Student: The target is a KTSC domain-containing protein from Flavobacterium: MKLFEFLKLTEEEQYTATWKKGAYVDLYLKDNIAIELYTINNFYVEIYYERYTTERLYKKTFKQGELLDKYLDRIHLKTNPNI

The starting nanobody is: EVQLVESGGGLVQPGGSLTLSCAASGFTFSNYKMAWYRQAPGKKRELVAGVQISGSTDYMDSVKGRFTISRDNAKNSVYLQMNSLRAEDTAVYYCAAGEGPGPWGPFDYWGQGTLVTVSS

Computed backbone of the complex, before any changes:
Amino acid sequence: MKLFEFLKLTEEEQYTATWKKGAYVDLYLKDNIAIELYTINNFYVEIYYERYTTERLYKKTFKQGELLDKYLDRIHLKTNPNI
Amino acid sequence: EVQLVESGGGLVQPGGSLTLSCAASGFTFSNYKMAWYRQAPGKKRELVAGVQISGSTDYMDSVKGRFTISRDNAKNSVYLQMNSLRAEDTAVYYCAAGEGPGPWGPFDYWGQGTLVTVSS
């Protein structure tokens, strides 16, 4: 799955694609937040959870580095105007 | 049909012990991560302990050193040994199973729950 195909998915379809097509890479724990890092082909998805309830909070999608932050913001606005 | 059936809940005094069991059927158990969650009245459901396919375990901070999760793939079962029980451990305990590759989610199947009451 390519990044542009992923960003056309609904919010829920993006989570499902991440869990079913992504490869789990790492877990980061800080305070009350747990972050799961996934890779899908050539891009990354971070899924944020409340650490203790495991309630899903939100996700971030990026290719690499700080140079992609502005790109990710534009894509989120196009695919989900309420995020 | 997938089933998760919890057992071993009951009434126990503070400082006591219980062992919860969860018998699984209807799926290839060794391909699933397993977890125990709990829900106290008026609170959100929370993760208590998890065991990955690899056998790696995780615990919520308040139960570390008191609770032990284990799995037996030959018996399609997961267990929660609860020691040094406290009033705050009173809750309905749920068994959960998931295929997701990460430790926090998703969990696709849930049991009916077993009540643990810790009271004098």

All structures and binding outcomes here come from computation, not from experiments.

What happens when the binder's CDR3 loop takes Gly102 to Lys and Pro103 to Asp?

Tutor: Predicted binding is much weaker. In the starting design, Gly102 grazes the target's Tyr24, Glu36 and Tyr38, while Pro103 rests against target Tyr24, Leu27 and Glu36. The variant has no reliable placement. Aspartate might repel Glu36, but either mutation could be responsible.

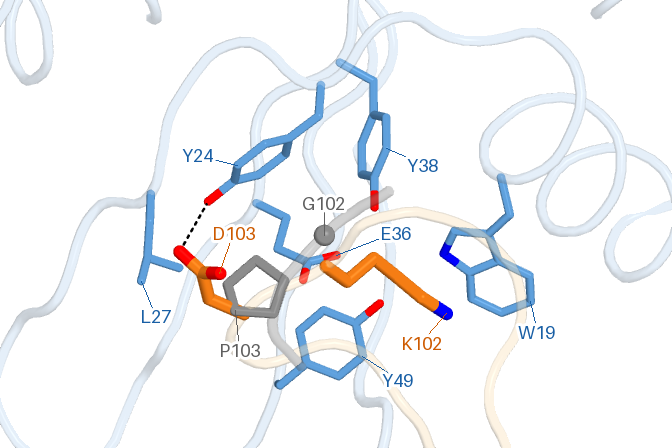
Gly102 to Lys and Pro103 to Asp, old side chains gray and new orange, with target Tyr24, Glu36 and Tyr38 in blue. Dashes in these pictures mark polar contacts in a single prediction; the discussion ignores those that don't recur across predictions.

Student: What about Gly105 to Lys with Pro106 to Asn?

Tutor: This is a far poorer predicted binder. Originally, Gly105 lightly brushes target Trp19, Glu36, Tyr38 and Tyr49, and Pro106 lies against Trp19. The new contacts are uncertain, though polar asparagine may be a poor substitute for proline against an aromatic ring.

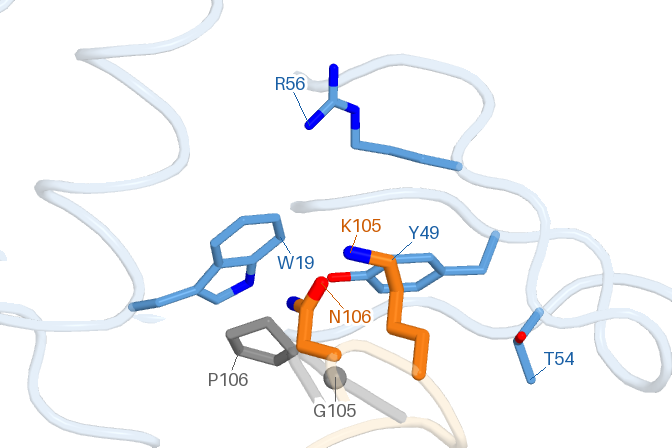
Gly105 to Lys and Pro106 to Asn, with target Trp19 and Tyr49.

Student: And Pro103 to Leu alone?

Tutor: The modelled interaction gets weaker. Proline meets target Tyr24, Leu27 and Glu36, whereas the leucine variant cannot be placed confidently. Both are nonpolar, so shape or backbone restraint may matter in this version of the loop.

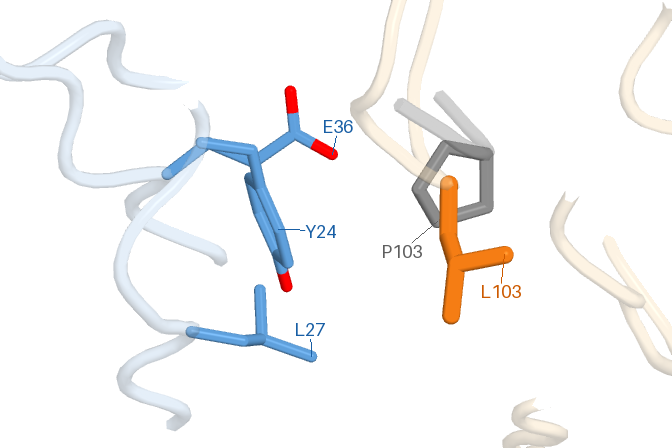
Pro103 to Leu, with target Tyr24, Leu27 and Glu36.

Student: How does Trp104 to Gln fare?

Tutor: The calculation strongly disfavors it. Trp104 nestles among the target's Leu27, Leu29, Ala34, Tyr49 and Thr54. It also hydrogen-bonds to the backbone of target Arg51 and, through its own backbone, to Glu36. Glutamine's position is unresolved, but it probably cannot cover this largely nonpolar patch as the broad indole ring does.

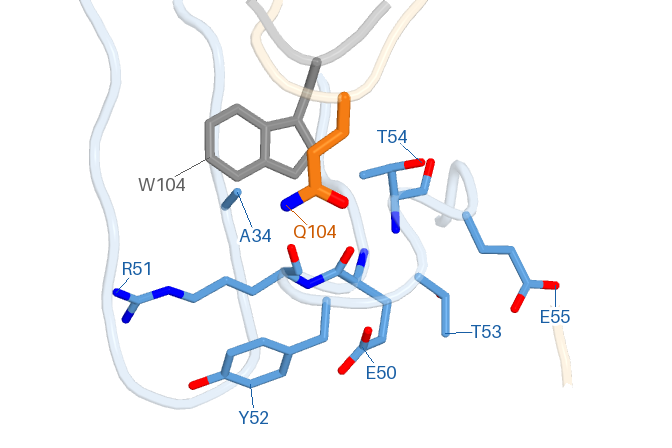
Trp104 to Gln, overlaid on the lead's pose, with target Ala34, Arg51 and Thr54.

Student: What of Pro101 to Trp with Pro103 to Met?

Tutor: That pair is predicted to bind more weakly. Pro101 sits against target Trp19, Tyr24 and Tyr38, and Pro103 shares Tyr24. No dependable arrangement emerges afterward; removing both prolines may loosen the loop without compensation from these particular replacements.

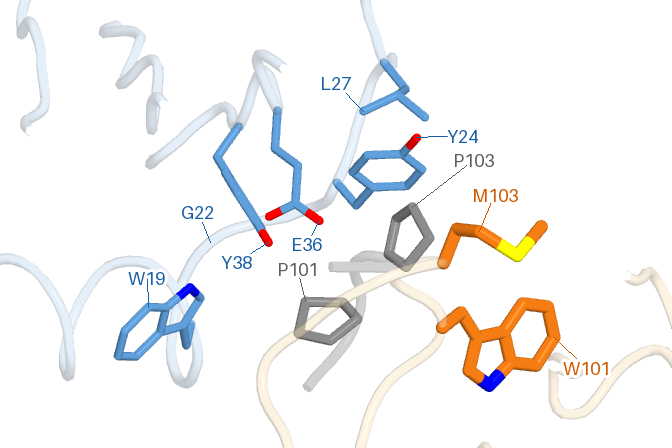
Pro101 to Trp and Pro103 to Met, overlaid on the lead's pose, with target Trp19, Tyr24 and Leu27.

Student: And Gly102 to Arg?

Tutor: Predicted binding is weaker. Glycine only skims target Tyr24, Glu36 and Tyr38, and arginine's contacts are uncertain. The position may offer little room, or need a backbone bend that glycine adopts easily.

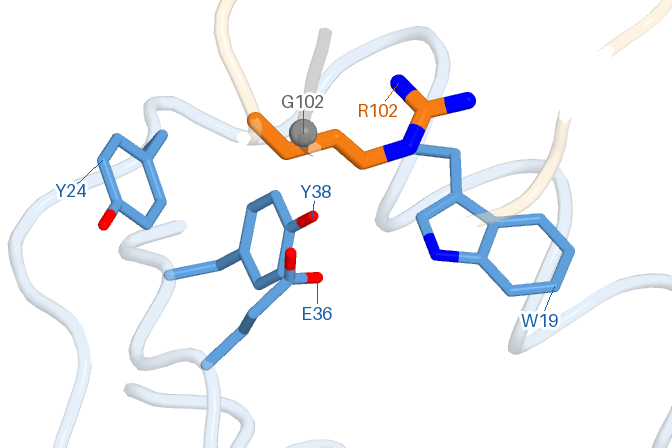
Gly102 to Arg, with target Tyr24, Glu36 and Tyr38.

Student: Suppose the step is Pro101 to Ala plus Gly102 to Phe?

Tutor: The modelled interaction gets much weaker, with no trustworthy pose. Alanine offers less surface than proline to the target's Trp19, Tyr24 and Tyr38, while phenylalanine may crowd glycine's spot. Their effects cannot be separated here.

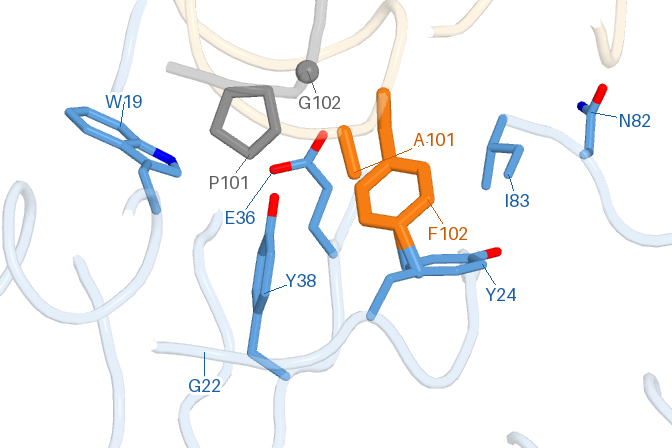
Pro101 to Ala and Gly102 to Phe, with target Trp19, Tyr24 and Tyr38.

Student: What does Gly102 to Leu do by itself?

Tutor: It makes a much poorer predicted binder. Glycine's light contacts give way to an uncertain placement. Both a charged and a nonpolar replacement now lose, suggesting a problem of size or backbone geometry.

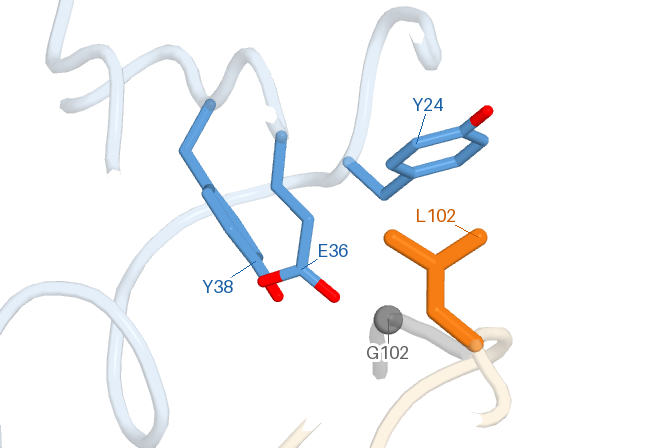
Gly102 to Leu, with target Tyr24, Glu36 and Tyr38.

Student: And Gly102 to Ser with Pro103 to Tyr?

Tutor: The calculation disfavors them, so the starting design remains the current lead. The new contacts are unclear. Even serine might disturb the glycine's bend, or tyrosine might fit poorly where proline meets target Tyr24 and Leu27.

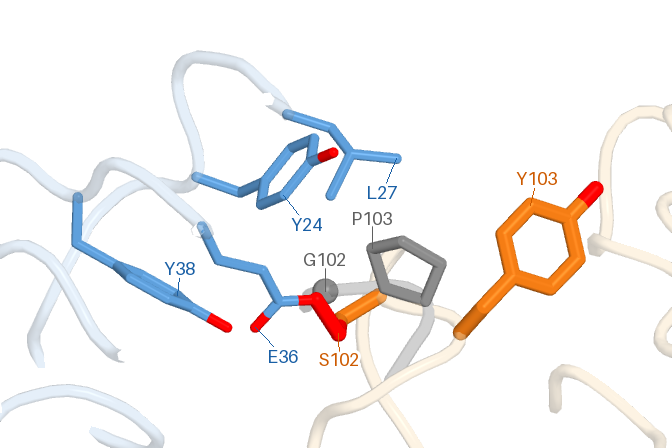
Gly102 to Ser and Pro103 to Tyr, with target Tyr24, Leu27 and Glu36.

Student: What about Gly105 to Lys alone?

Tutor: Predicted binding is stronger, and this becomes the current lead. Where glycine made only glancing contact, lysine leans on target Trp19, plausibly because its long, positively charged side chain suits an aromatic ring. Binder Trp104 gains packing against target Arg51, while Pro101 loses target Trp19 and Tyr38. This points to Pro106 to Asn as the liability in the earlier pair.

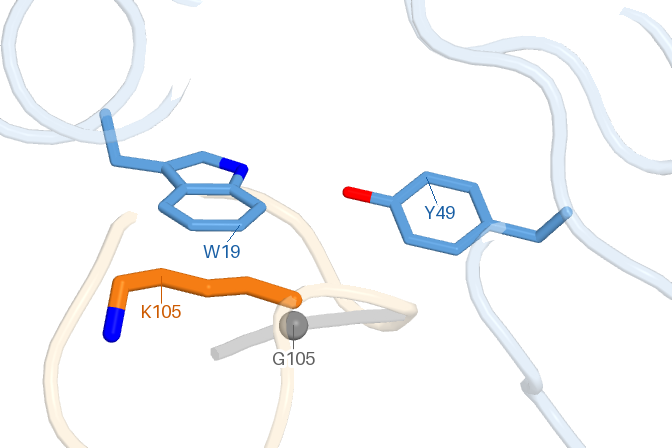
Gly105 to Lys, with target Trp19 and Tyr49.

Student: With Lys105 kept, how does Trp104 to Pro fare?

Tutor: It is predicted to bind far more weakly. No reliable pose replaces tryptophan's extensive contacts around target Leu27, Leu29 and Tyr49. Proline lacks both the large ring and any hydrogen-bond donor, which likely explains the loss.

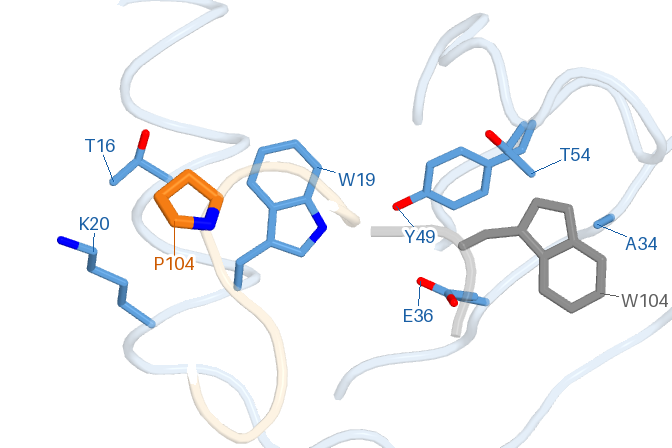
Trp104 to Pro, overlaid on the lead's pose, with target Ala34, Glu36 and Tyr49.

Student: And Pro106 to Trp?

Tutor: That is heavily disfavored by the calculation. Proline fits against target Trp19, but the variant's placement is doubtful. Tryptophan may be too bulky, or fail to hold the loop's shape.

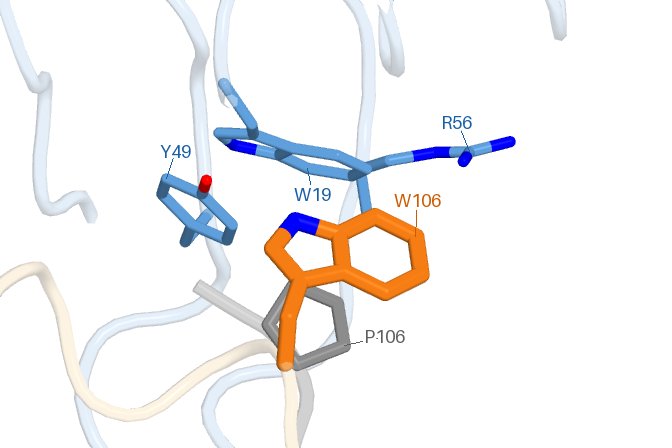
Pro106 to Trp, overlaid on the lead's pose, with target Trp19 and Tyr49.

Student: What happens with Asp58 to Leu, in CDR2?

Tutor: The modelled interaction gets much stronger, and Leu58 joins the current lead. Neither side chain keeps steady contact with the target, so the effect appears indirect. Nearby in the framework, binder Met60 now meets target Tyr52, and binder Asp61 forms a salt bridge with target Arg51. Removing a charge may help this stretch settle.

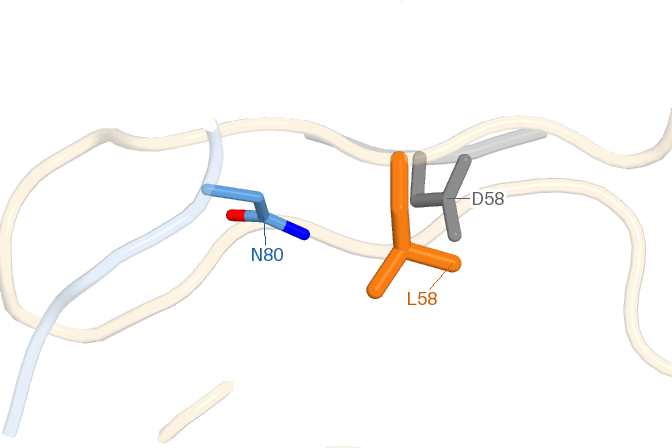
Asp58 to Leu, with target Asn80.

Student: How about Pro106 to Ala?

Tutor: Predicted binding is far weaker. Proline's contact with target Trp19 has no dependable counterpart in the variant. Since a small replacement loses too, proline's ring and rigidity probably matter beyond size alone.

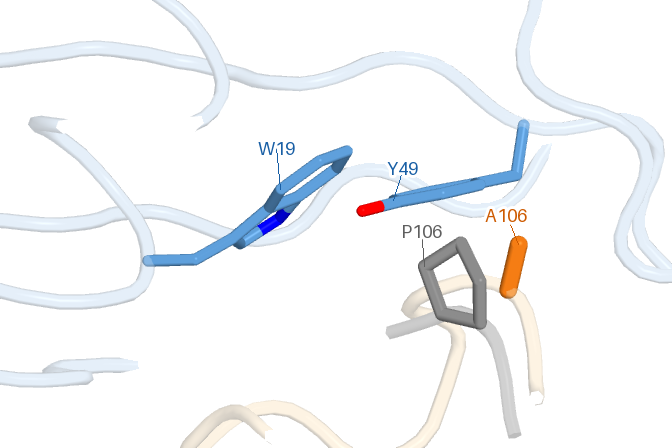
Pro106 to Ala, with target Trp19 and Tyr49.

Student: And Ser54 to Tyr in the binder's CDR2?

Tutor: Predicted binding is essentially unchanged, so serine stays. Neither residue engages the target consistently, and the added ring apparently finds no partner.

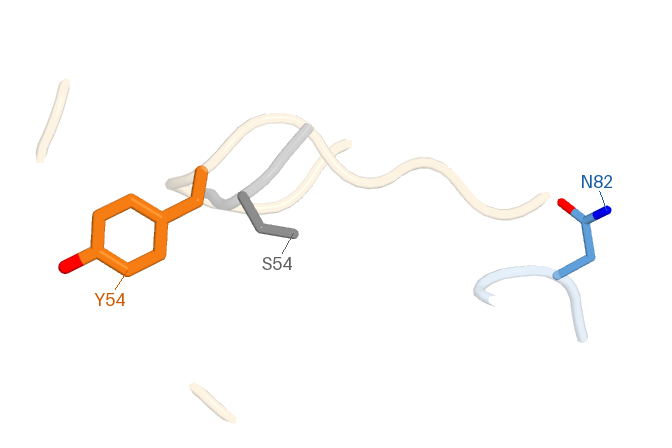
Ser54 to Tyr, with target Asn82.

Student: What about Pro101 to Ile with Pro103 to Lys?

Tutor: The result is a much poorer predicted binder. Both prolines touch target Tyr24 in the current lead, and the variant cannot be positioned reliably. Branching at 101 or charge at 103 might be unsuitable, but neither is isolated.

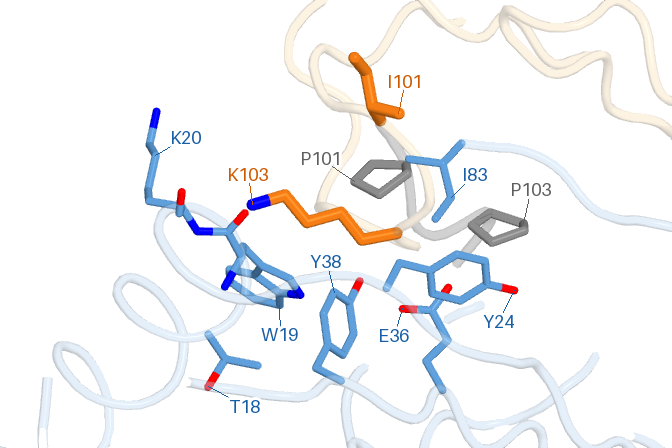
Pro101 to Ile and Pro103 to Lys, overlaid on the lead's pose, with target Trp19, Tyr24 and Glu36.

Student: And Pro101 to Trp with Pro103 to Leu?

Tutor: This variant is predicted to bind more tightly, and both mutations are kept. Trp101 retains the contact with target Tyr24, an aromatic partner. Leu103 trades proline's Tyr24 contact for a backbone hydrogen bond to target Glu36, plausibly using the amide hydrogen that proline lacks. Binder Trp104 loses its packing against target Arg51.

Earlier, Leu103 lost alone and Trp101 lost beside Met103. The gain may therefore depend on their pairing, on Lys105 and Leu58 being present, or on both.

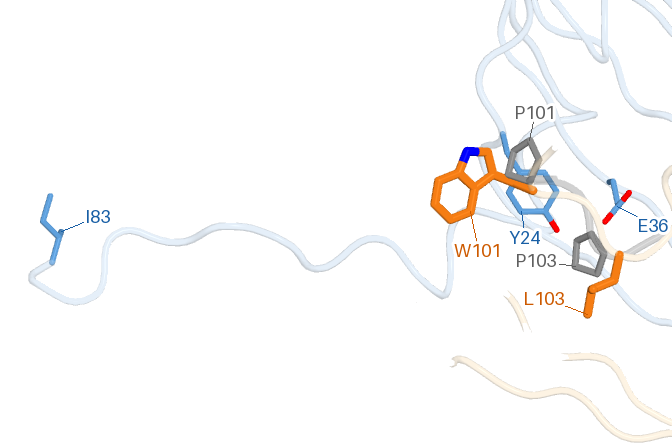
Pro101 to Trp and Pro103 to Leu, with target Tyr24 and Glu36.

Student: What does Pro106 to Trp do in this altered loop?

Tutor: Again the modelled interaction gets far weaker. Proline still rests on target Trp19 in the current lead, and replacing it leaves the pose uncertain. The surrounding mutations apparently do not relax this preference.

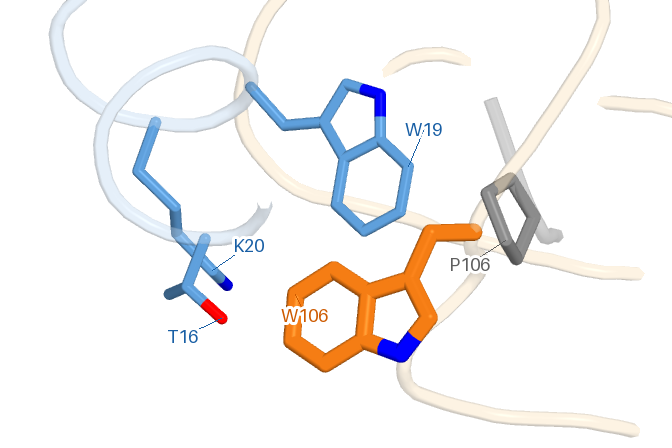
Pro106 to Trp, with target Thr16, Trp19 and Lys20.

Student: And Trp101 to Gln with Pro106 to Asn?

Tutor: The calculation strongly disfavors the pair. Polar amides replace the rings lying against target Tyr24 and Trp19, and no clear arrangement results. Losing Pro106 could be enough, so glutamine's share is unknown.

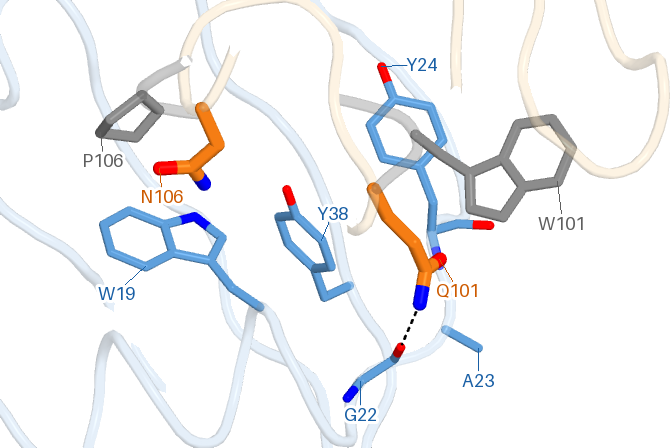
Trp101 to Gln and Pro106 to Asn, with target Trp19, Tyr24 and Tyr38.

Student: Which design ranks best overall?

Tutor: The one combining Asp58 to Leu, Pro101 to Trp, Pro103 to Leu and Gly105 to Lys. It is a far better predicted binder than the start, with a confidently modelled interface.

Its sequence is: EVQLVESGGGLVQPGGSLTLSCAASGFTFSNYKMAWYRQAPGKKRELVAGVQISGSTLYMDSVKGRFTISRDNAKNSVYLQMNSLRAEDTAVYYCAAGEGWGLWKPFDYWGQGTLVTVSS

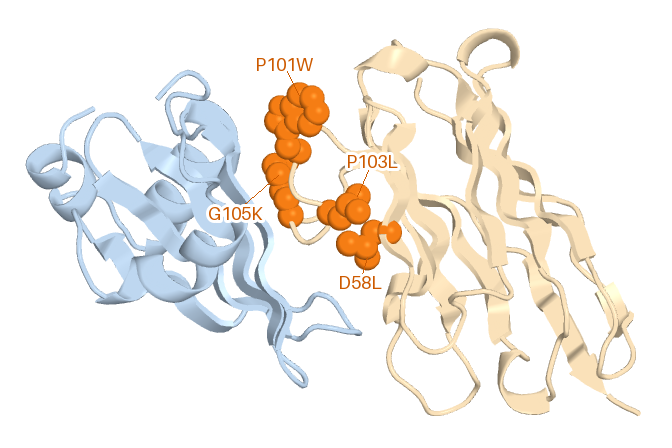
The final complex, target pale blue and binder pale orange, with side chains that differ from the start as orange spheres.

Student: So what does this target want from a binder?

Tutor: The predictions favor a CDR3 built around Trp104, whose large ring covers the target patch of Leu27, Leu29, Ala34, Tyr49 and Thr54. They also favor long, charged Lys105 and rigid Pro106 against target Trp19, and tiny glycine at 102. In that setting, aromatic Trp101 on target Tyr24 is favored together with Leu103, whose backbone bonds to target Glu36.

The framework carries the rest. Binder Tyr37 hydrogen-bonds to target Thr54, and binder Leu47 pairs backbones with target Tyr52, which also meets binder Glu46 and Met60. The binder's Lys44 and Asp61 supply opposite charges to target Glu55 and Arg51, respectively. Leucine is preferred over aspartate at 58, despite making no steady contact.

The predictions argue against replacing Trp104 or Pro106, adding bulk at 102, or assuming that a mutation at 101 or 103 behaves alike in every background.